Interviewer: How does a nanobody grip a surface of β-strands where hydrophobic side chains lie among acidic and polar ones? That is the problem posed by this LytTR family DNA-binding domain-containing protein from Flavobacteriales.

The target sequence is: MARIYAVTLIPAKDDNIIMRGENKLDILKIRKDDLICVSNSQNYVEIFFIDGSELKTKLIRSTLKKIQNDFDFLVQVHRSHLINPSHFKAWKNQDTISLTQIELPVSKNYREYLLTL

The starting nanobody is: QVQLVESGGGLVQAGGSLRLSCAASGRTSIVNAMGWFRQAQGKEREFVATIRWSGGSTYYTNSVKGRFTISRDDATNTVYLQMNSLKPEDTAIYYCAASLVRAGVILVSEQLYDYWGQGTQVTVSS

Folding the sequences together gives this model.
């Protein structure tokens, strides 16, 4: 039925975010809580997210600085990695954390700040 | 499309060694990492080791660290797993996998690997 069509058109809020890159086709609309992390690779960011029960990725042309400016809930843990704190699970060792289905290095500059959260 | 073919499995006594090979063919230029997973009978498939194609950084599951070494040969698009000091609990089907992920996350989840081989059996007798 189309009776909930208007619900799907509501602006992005705490539930949904829209991540955009420089290409007009670089658009990812997901729930905020489905975003796991965003990682830099040269001129691209790779977005790791849950779609249903599956881990998926999308590559968009952007920078971590722009992403963090647009989505201030993301926490930087490495010069190349921003995480959604809601997906943090555990420290694997002093330099590595685990998120939902993903492990990441944490650089020294970010370790002490992350430990206070 | 990428094709992966494992070889080198077999039967070996505890304390022995085996070397697995995984040859990649097809559109190998899109592959950014390759790894090994294993599945013992009745168990879930588990991560063993991974190597990044650029830079060659490696990561191992704790139970194999110090005994297994992952390496690569750029000229032949082949990844190796040298398995030393083998134990009966290393008995499993070993799968080679290739990942298209560009970012430097640690590729321990099988869902981050896009292409898979058919597996090679390793059996370690006591």
């Amino acid at each position: 039925m189309a009776r909930i069509y208007a619900v799907t058109l509501i602006p992005a809020k705490d539930d949904n975010i829209i991540m955009r890159g420089e290409n007009k086709l670089d658009i990812l609309k997901i729930r905020k809580d489905d975003l796991i992390c965003v990682s830099n690779s040269q001129n691209y960011v790779e977005i790791f997210f849950i779609d249903g029960s599956e881990l998926k990725t999308k590559l968009i042309r952007s920078t971590l600085k722009k992403i963090q400016n647009d989505f201030d809930f993301l926490v930087q843990v490495h010069r190349s990695h921003l995480i959604n704190p809601s997906h943090f699970k555990a420290w694997k060792n002093q330099d590595t954390i685990s998120l939902t289905q993903i492990e990441l290095p944490v650089s020294k500059n970010y370790r002490e700040y992350l430990l206070t959260l | 499309q990428v094709q992966l073919v494992e070889s080198g499995g077999g039967l070996v006594q505890a304390g022995g060694s085996l070397r697995l090979s995984c040859a990649a063919s097809g559109r190998t230029s899109i592959v950014n990492a390759m790894g090994w997973f294993r599945q013992a009978q009745g168990k879930e498939r588990e991560f063993v080791a991974t190597i990044r194609w650029s830079g060659g950084s490696t990561y191992y599951t704790n139970s194999v660290k110090g005994r297994f070494t992952i390496s690569r040969d750029d000229a032949t698009n082949t990844v190796y797993l040298q398995m030393n000091s083998l134990k009966p609990e290393d008995t499993a089907i070993y799968y080679c996998a290739a990942s298209l992920v560009r970012a430097g996350v640690i590729l321990v989840s099988e869902q981050l690997y896009d292409y898979w081989g058919q597996g090679t059996q390793v059996t370690v007798s006591s």

Designer: It has to cover the hydrophobic groups without stranding the polar ones. Every structure and outcome here is a computed prediction, not a measurement. Numbering is sequential along each chain, with no antibody scheme. At the start, the binder's CDR3 loop makes most of the contacts, lying across target F48 and hydrogen bonding to target E46 and E103.

Interviewer: What does Q111L do in the binder's CDR3?

Designer: It underperforms the start by a wide margin in silico. Glutamine rests against target L55 and hydrogen bonds to its backbone and to target Q101. Leucine keeps only the packing, which suggests that a purely hydrophobic side chain is a poor match here.

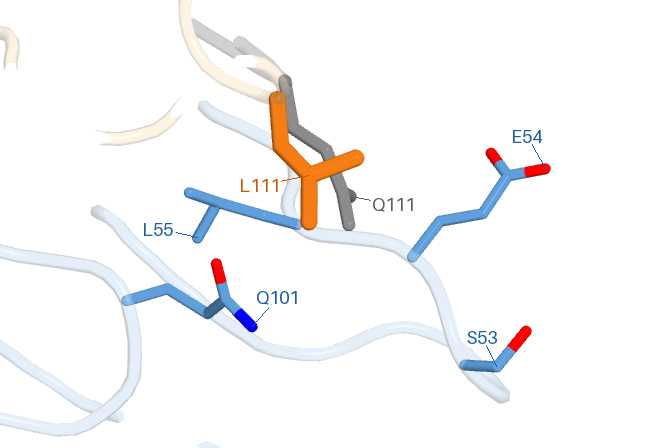
Binder Q111L beside target S53, E54, L55 and Q101, with the old side chain gray, the new one orange and target residues blue. Dashes in these pictures mark polar contacts in a single prediction; only those that persist from model to model count as bonds in the text.

Interviewer: And Q111S?

Designer: That comes out about level with the start, so Q111 stays. Serine loses the bond to the target's L55 backbone but still touches L55 and bonds to target Q101. A small polar residue seems to suffice.

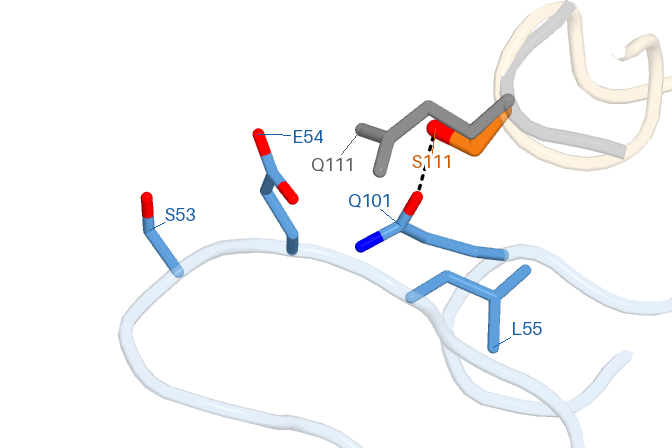
Binder Q111S with target S53, E54, L55 and Q101.

Interviewer: What about I30S+W53L+L107A, one substitution in each CDR?

Designer: The result is much the same, and none is kept. These positions make no lasting contact with the target before or after. Binder S109 gains a hydrogen bond to target Q101, without evident benefit.

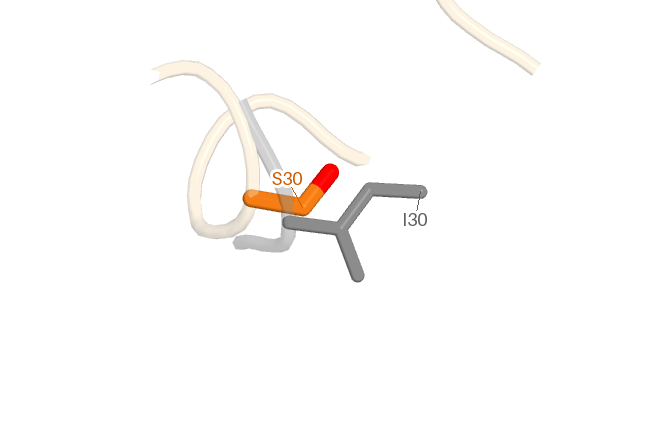
Binder I30S, with no target residue near enough to draw.

Interviewer: How does Y59N fare in CDR2?

Designer: It outperforms the start and becomes the best design so far. Tyrosine hydrogen bonds to target E103, whereas asparagine has no stable partner on the target. The bond from binder S109 to target Q101 appears again, but the previous design has it too, so the contacts don't explain the gain.

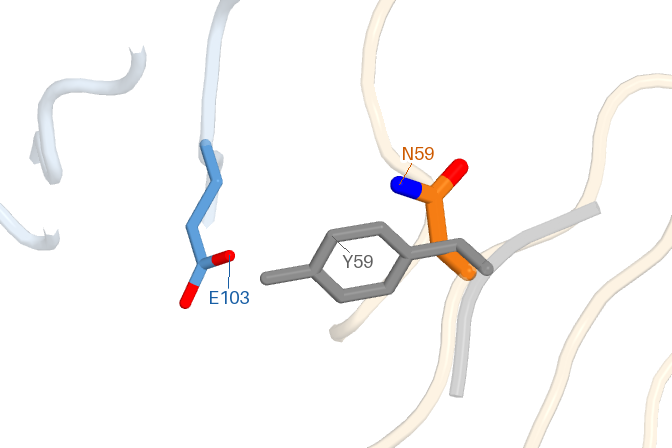
Binder Y59N with target E103.

Interviewer: Suppose W53L+A103S+V108I is added to that.

Designer: This design outperforms Y59N alone, and all three substitutions carry forward. Binder S103 gives up alanine's contact with target F48, stays against target S39 and E46, and adds a side-chain hydrogen bond to E46 alongside the backbone one. Binder I108 extends valine's packing on target I102 and E103 to Q101, while binder L53 has no settled contact. A hydroxyl suits a carboxylate, and the extra packing may help, but no single substitution can take the credit.

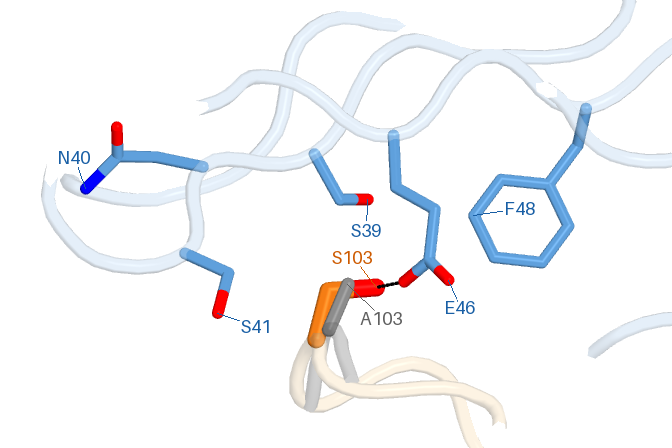
Binder A103S among target S39, N40, S41, E46 and F48.

Interviewer: What happens with S103N?

Designer: It underperforms severely. Where serine fits against target S39 and E46, asparagine leaves the nanobody without a reliable predicted placement. The space may be too tight for the larger side chain.

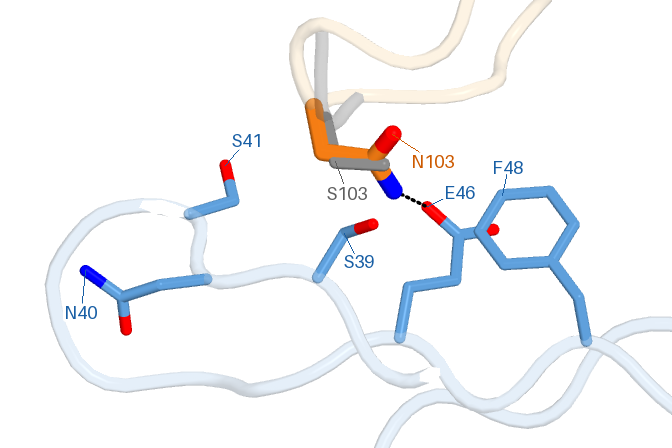
Binder S103N with target S39, N40, S41, E46 and F48.

Interviewer: And R102K, next door?

Designer: It roughly matches the best design so far, which keeps R102. Like arginine, lysine lies against target L59 and bonds to target E46 through its backbone. Either long, flexible, basic side chain appears to serve.

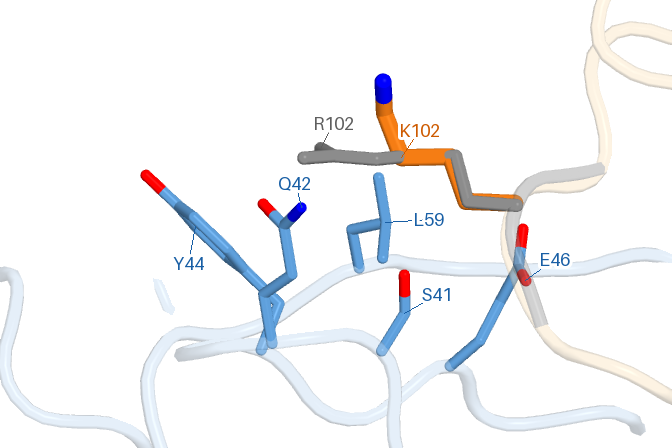
Binder R102K with target S41, Q42, Y44, E46 and L59.

Interviewer: What does I106V give?

Designer: A design that underperforms. The backbone-to-backbone hydrogen bond with target E103 survives, as does packing on that residue, but valine no longer reaches target L104 and P105. Isoleucine's extra carbon probably provides useful hydrophobic coverage.

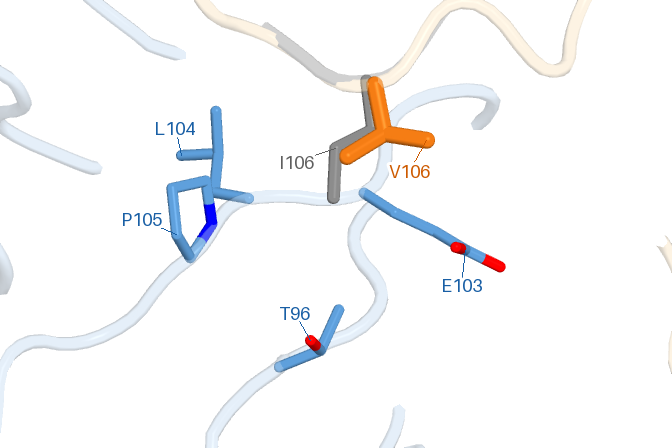
Binder I106V with target T96, E103, L104 and P105.

Interviewer: How about I108F?

Designer: That one underperforms heavily. Phenylalanine touches target Q101, I102 and E103 just as isoleucine does, but neighboring binder S109 loses its hydrogen bond and packing with Q101. The bulky ring may displace this stretch of the loop.

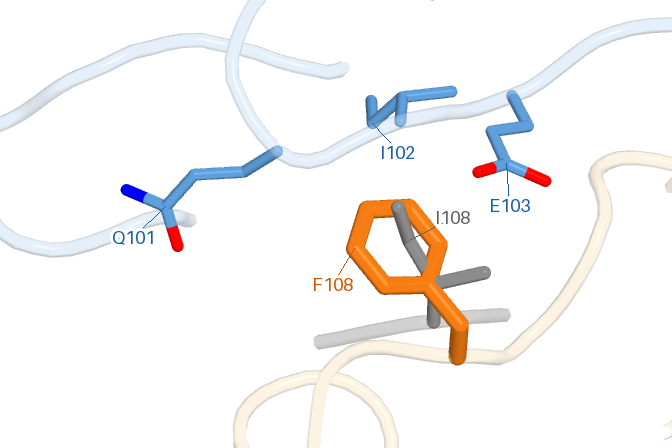
Binder I108F with target Q101, I102 and E103.

Interviewer: Back at position 111, what does Q111I do?

Designer: It falls far below the best design so far. Isoleucine retains glutamine's contact with target L55 but not the bond to its backbone, and binder S109 loses its bond to target Q101. Since serine is tolerated without that backbone bond, while leucine and isoleucine both fare badly, polarity looks like the requirement.

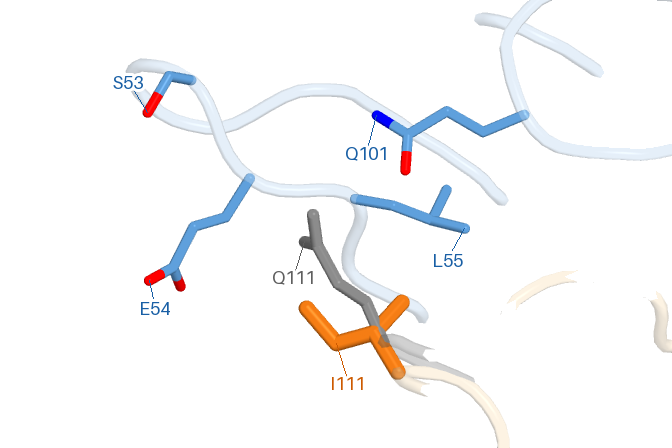
Binder Q111I with target S53, E54, L55 and Q101.

Interviewer: And G104P?

Designer: Proline underperforms glycine in silico. Glycine only grazes target H81 and P105, while proline settles against target S80 and H81. Elsewhere, binder K65 comes near target K92, another positive charge. That repulsion, or proline's constraint on the backbone, could outweigh the added packing.

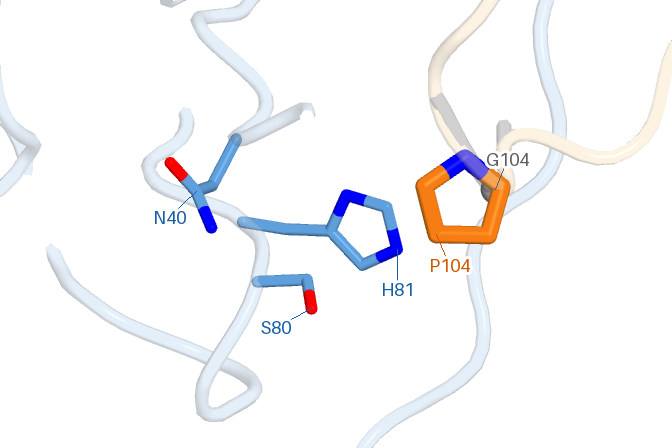
Binder G104P with target N40, S80 and H81.

Interviewer: What comes of R102Y+G104N+S109T?

Designer: The combination underperforms by a long way. Binder Y102 keeps arginine's contacts and adds packing on target S41, Y44 and E46, while binder N104 skims the surface much as glycine does. Binder T109 bonds to the backbone of target Q101, replacing serine's bond and packing there. Binder V105 and I108 also lose touch with target I102, and I108 with Q101. The loop seems less well seated, though the cause can't be assigned to one substitution.

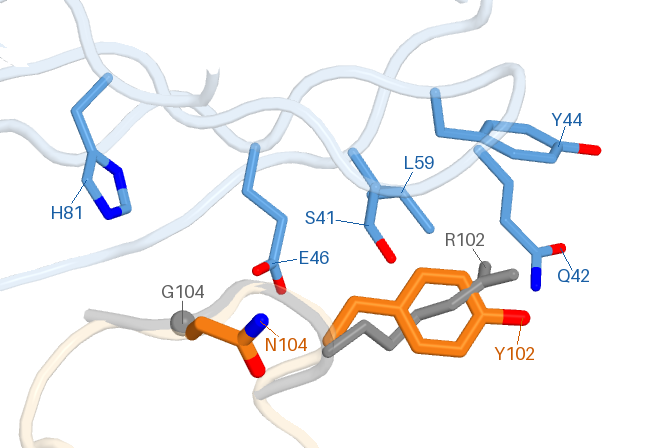
Binder R102Y+G104N with target S41, Q42, Y44, E46, L59 and H81.

Interviewer: What about V101T in the binder?

Designer: It underperforms, so valine stays. Valine leans on target E46 and F48, and threonine keeps only F48. It apparently brings in a hydroxyl without finding a hydrogen bond on the target to pay for it.

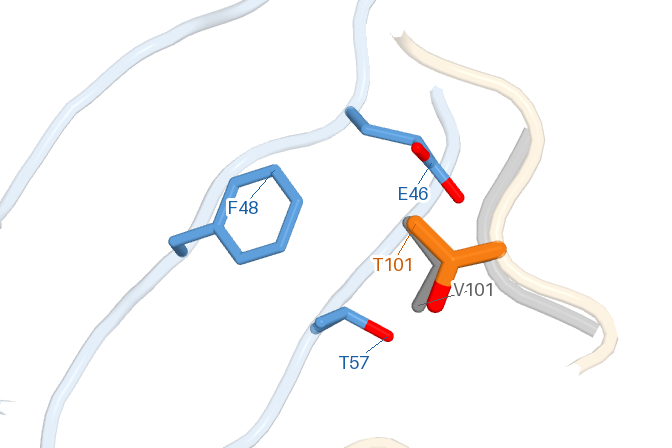
Binder V101T with target E46, F48 and T57.

Interviewer: And V101S?

Designer: Serine outperforms valine and joins the best design so far. It trades the packing on target E46 and F48 for a hydrogen bond to E46, and binder R102 gains one to target Q42. Lacking threonine's methyl branch, serine may be freer to aim its hydroxyl at the carboxylate.

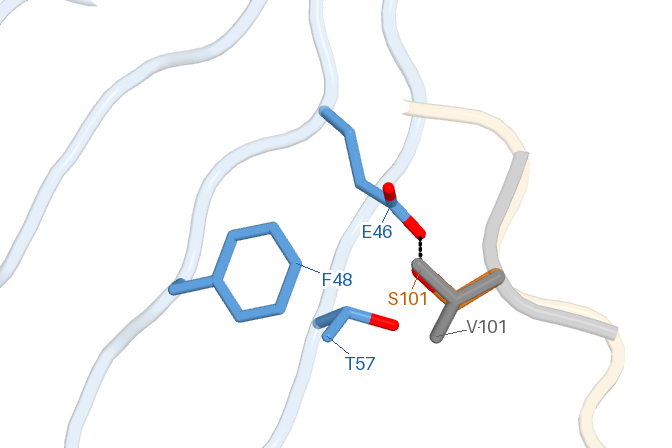
Binder V101S with target E46, F48 and T57.

Interviewer: How does S103R do on that background?

Designer: It underperforms drastically. Serine's close fit with target S39 and E46 gives way to a complex too uncertain to read contacts from. Although arginine could in principle pair with a glutamate, this result and the asparagine one suggest there is too little room.

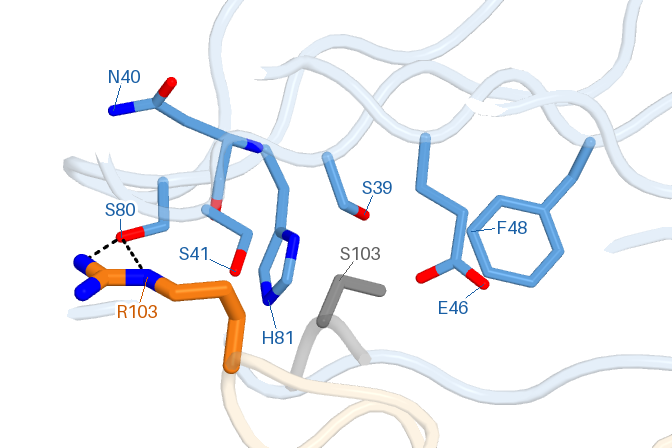
Binder S103R with target S39, N40, S41, E46, F48, S80 and H81.

Interviewer: What does S109Q change?

Designer: The design drops far behind. Glutamine touches target L55 as well as Q101 but loses serine's hydrogen bond to Q101. Packing also disappears between binder S103 and target E46, binder V105 and target I102, and binder I108 and target Q101. The longer side chain may lever the loop out of position.

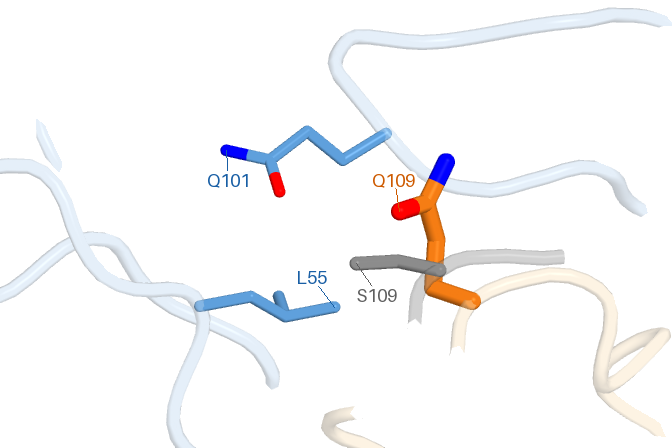
Binder S109Q with target L55 and Q101.

Interviewer: And R102Y on its own?

Designer: It underperforms the best design so far. Tyrosine preserves arginine's links to target Q42, E46 and L59, and adds packing on target S41 and Y44 and a backbone hydrogen bond to S41. Those contacts don't explain the drop. Since lysine is tolerated, losing positive charge near acidic E46 is one possibility.

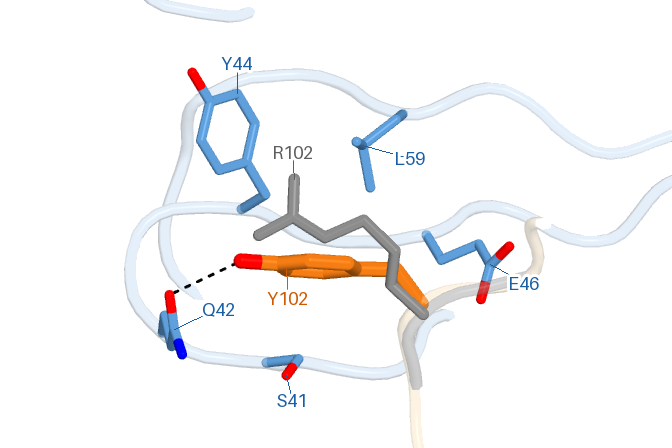
Binder R102Y with target S41, Q42, Y44, E46 and L59.

Interviewer: What about S103H+G104V+L112F?

Designer: Together they underperform by a large margin. Beforehand, binder S103 bonds to target E46, binder G104 brushes target H81 and P105, and binder L112 covers target F48 and L55. Afterward, no trustworthy arrangement emerges. Histidine fits the pattern of larger residues at binder position 103, but the other substitutions may contribute.

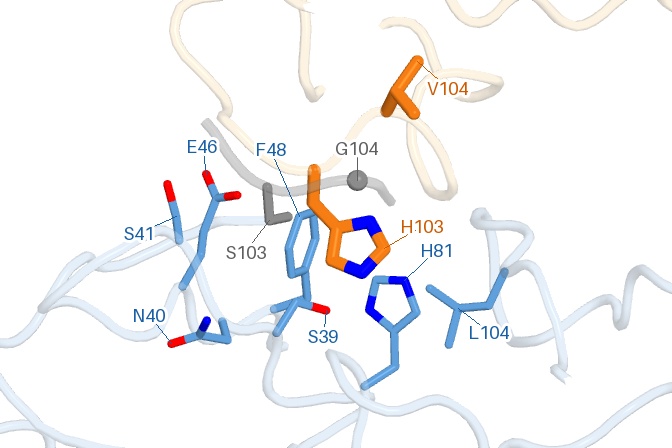
Binder S103H+G104V, laid onto the earlier design's pose, with target S39, N40, S41, E46, F48, H81 and L104.

Interviewer: Which design is best overall?

Designer: The one carrying W53L+Y59N+V101S+A103S+V108I, which far outperforms the start in silico and has a confidently predicted interface.

Its sequence is: QVQLVESGGGLVQAGGSLRLSCAASGRTSIVNAMGWFRQAQGKEREFVATIRLSGGSTNYTNSVKGRFTISRDDATNTVYLQMNSLKPEDTAIYYCAASLSRSGVILISEQLYDYWGQGTQVTVSS

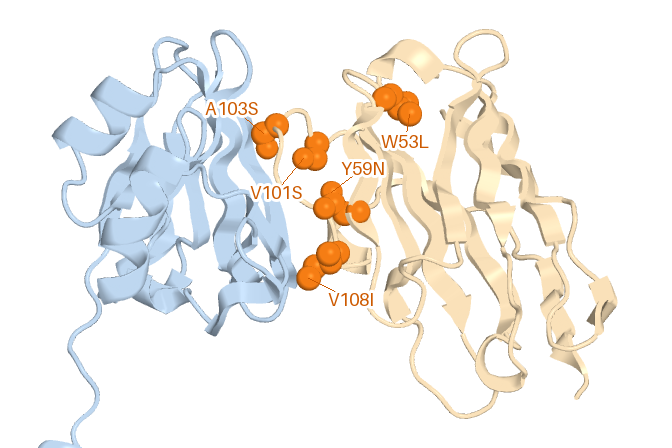
The whole final complex, with the target pale blue, the binder pale orange and side chains that differ from the start as orange spheres.

Interviewer: So what does this target want from a binder?

Designer: The predictions favor a CDR3 that meets target E46 with small hydrogen-bond donors, namely serines at binder positions 101 and 103. Between them, they favor a long basic residue at 102 lying on target L59, and just beyond, glycine at 104.

The hydrophobic part rests on binder V105, L107 and L112 around target F48, though none is varied alone, and on binder I106 and I108 along the target stretch from Q101 to P105. Binder I106 also pairs its backbone with target E103. Near target Q101 and L55, the preference turns polar again, with serine at binder 109 and glutamine or serine at 111.

On the binder, the predictions argue against larger side chains at 103, glutamine at 109, aromatic rings at 102 or 108, threonine at 101, proline at 104, shortening 106, and hydrophobic residues at 111. Touching more of the target is not enough, since the favored designs pair their polar groups while keeping the rest of the loop seated.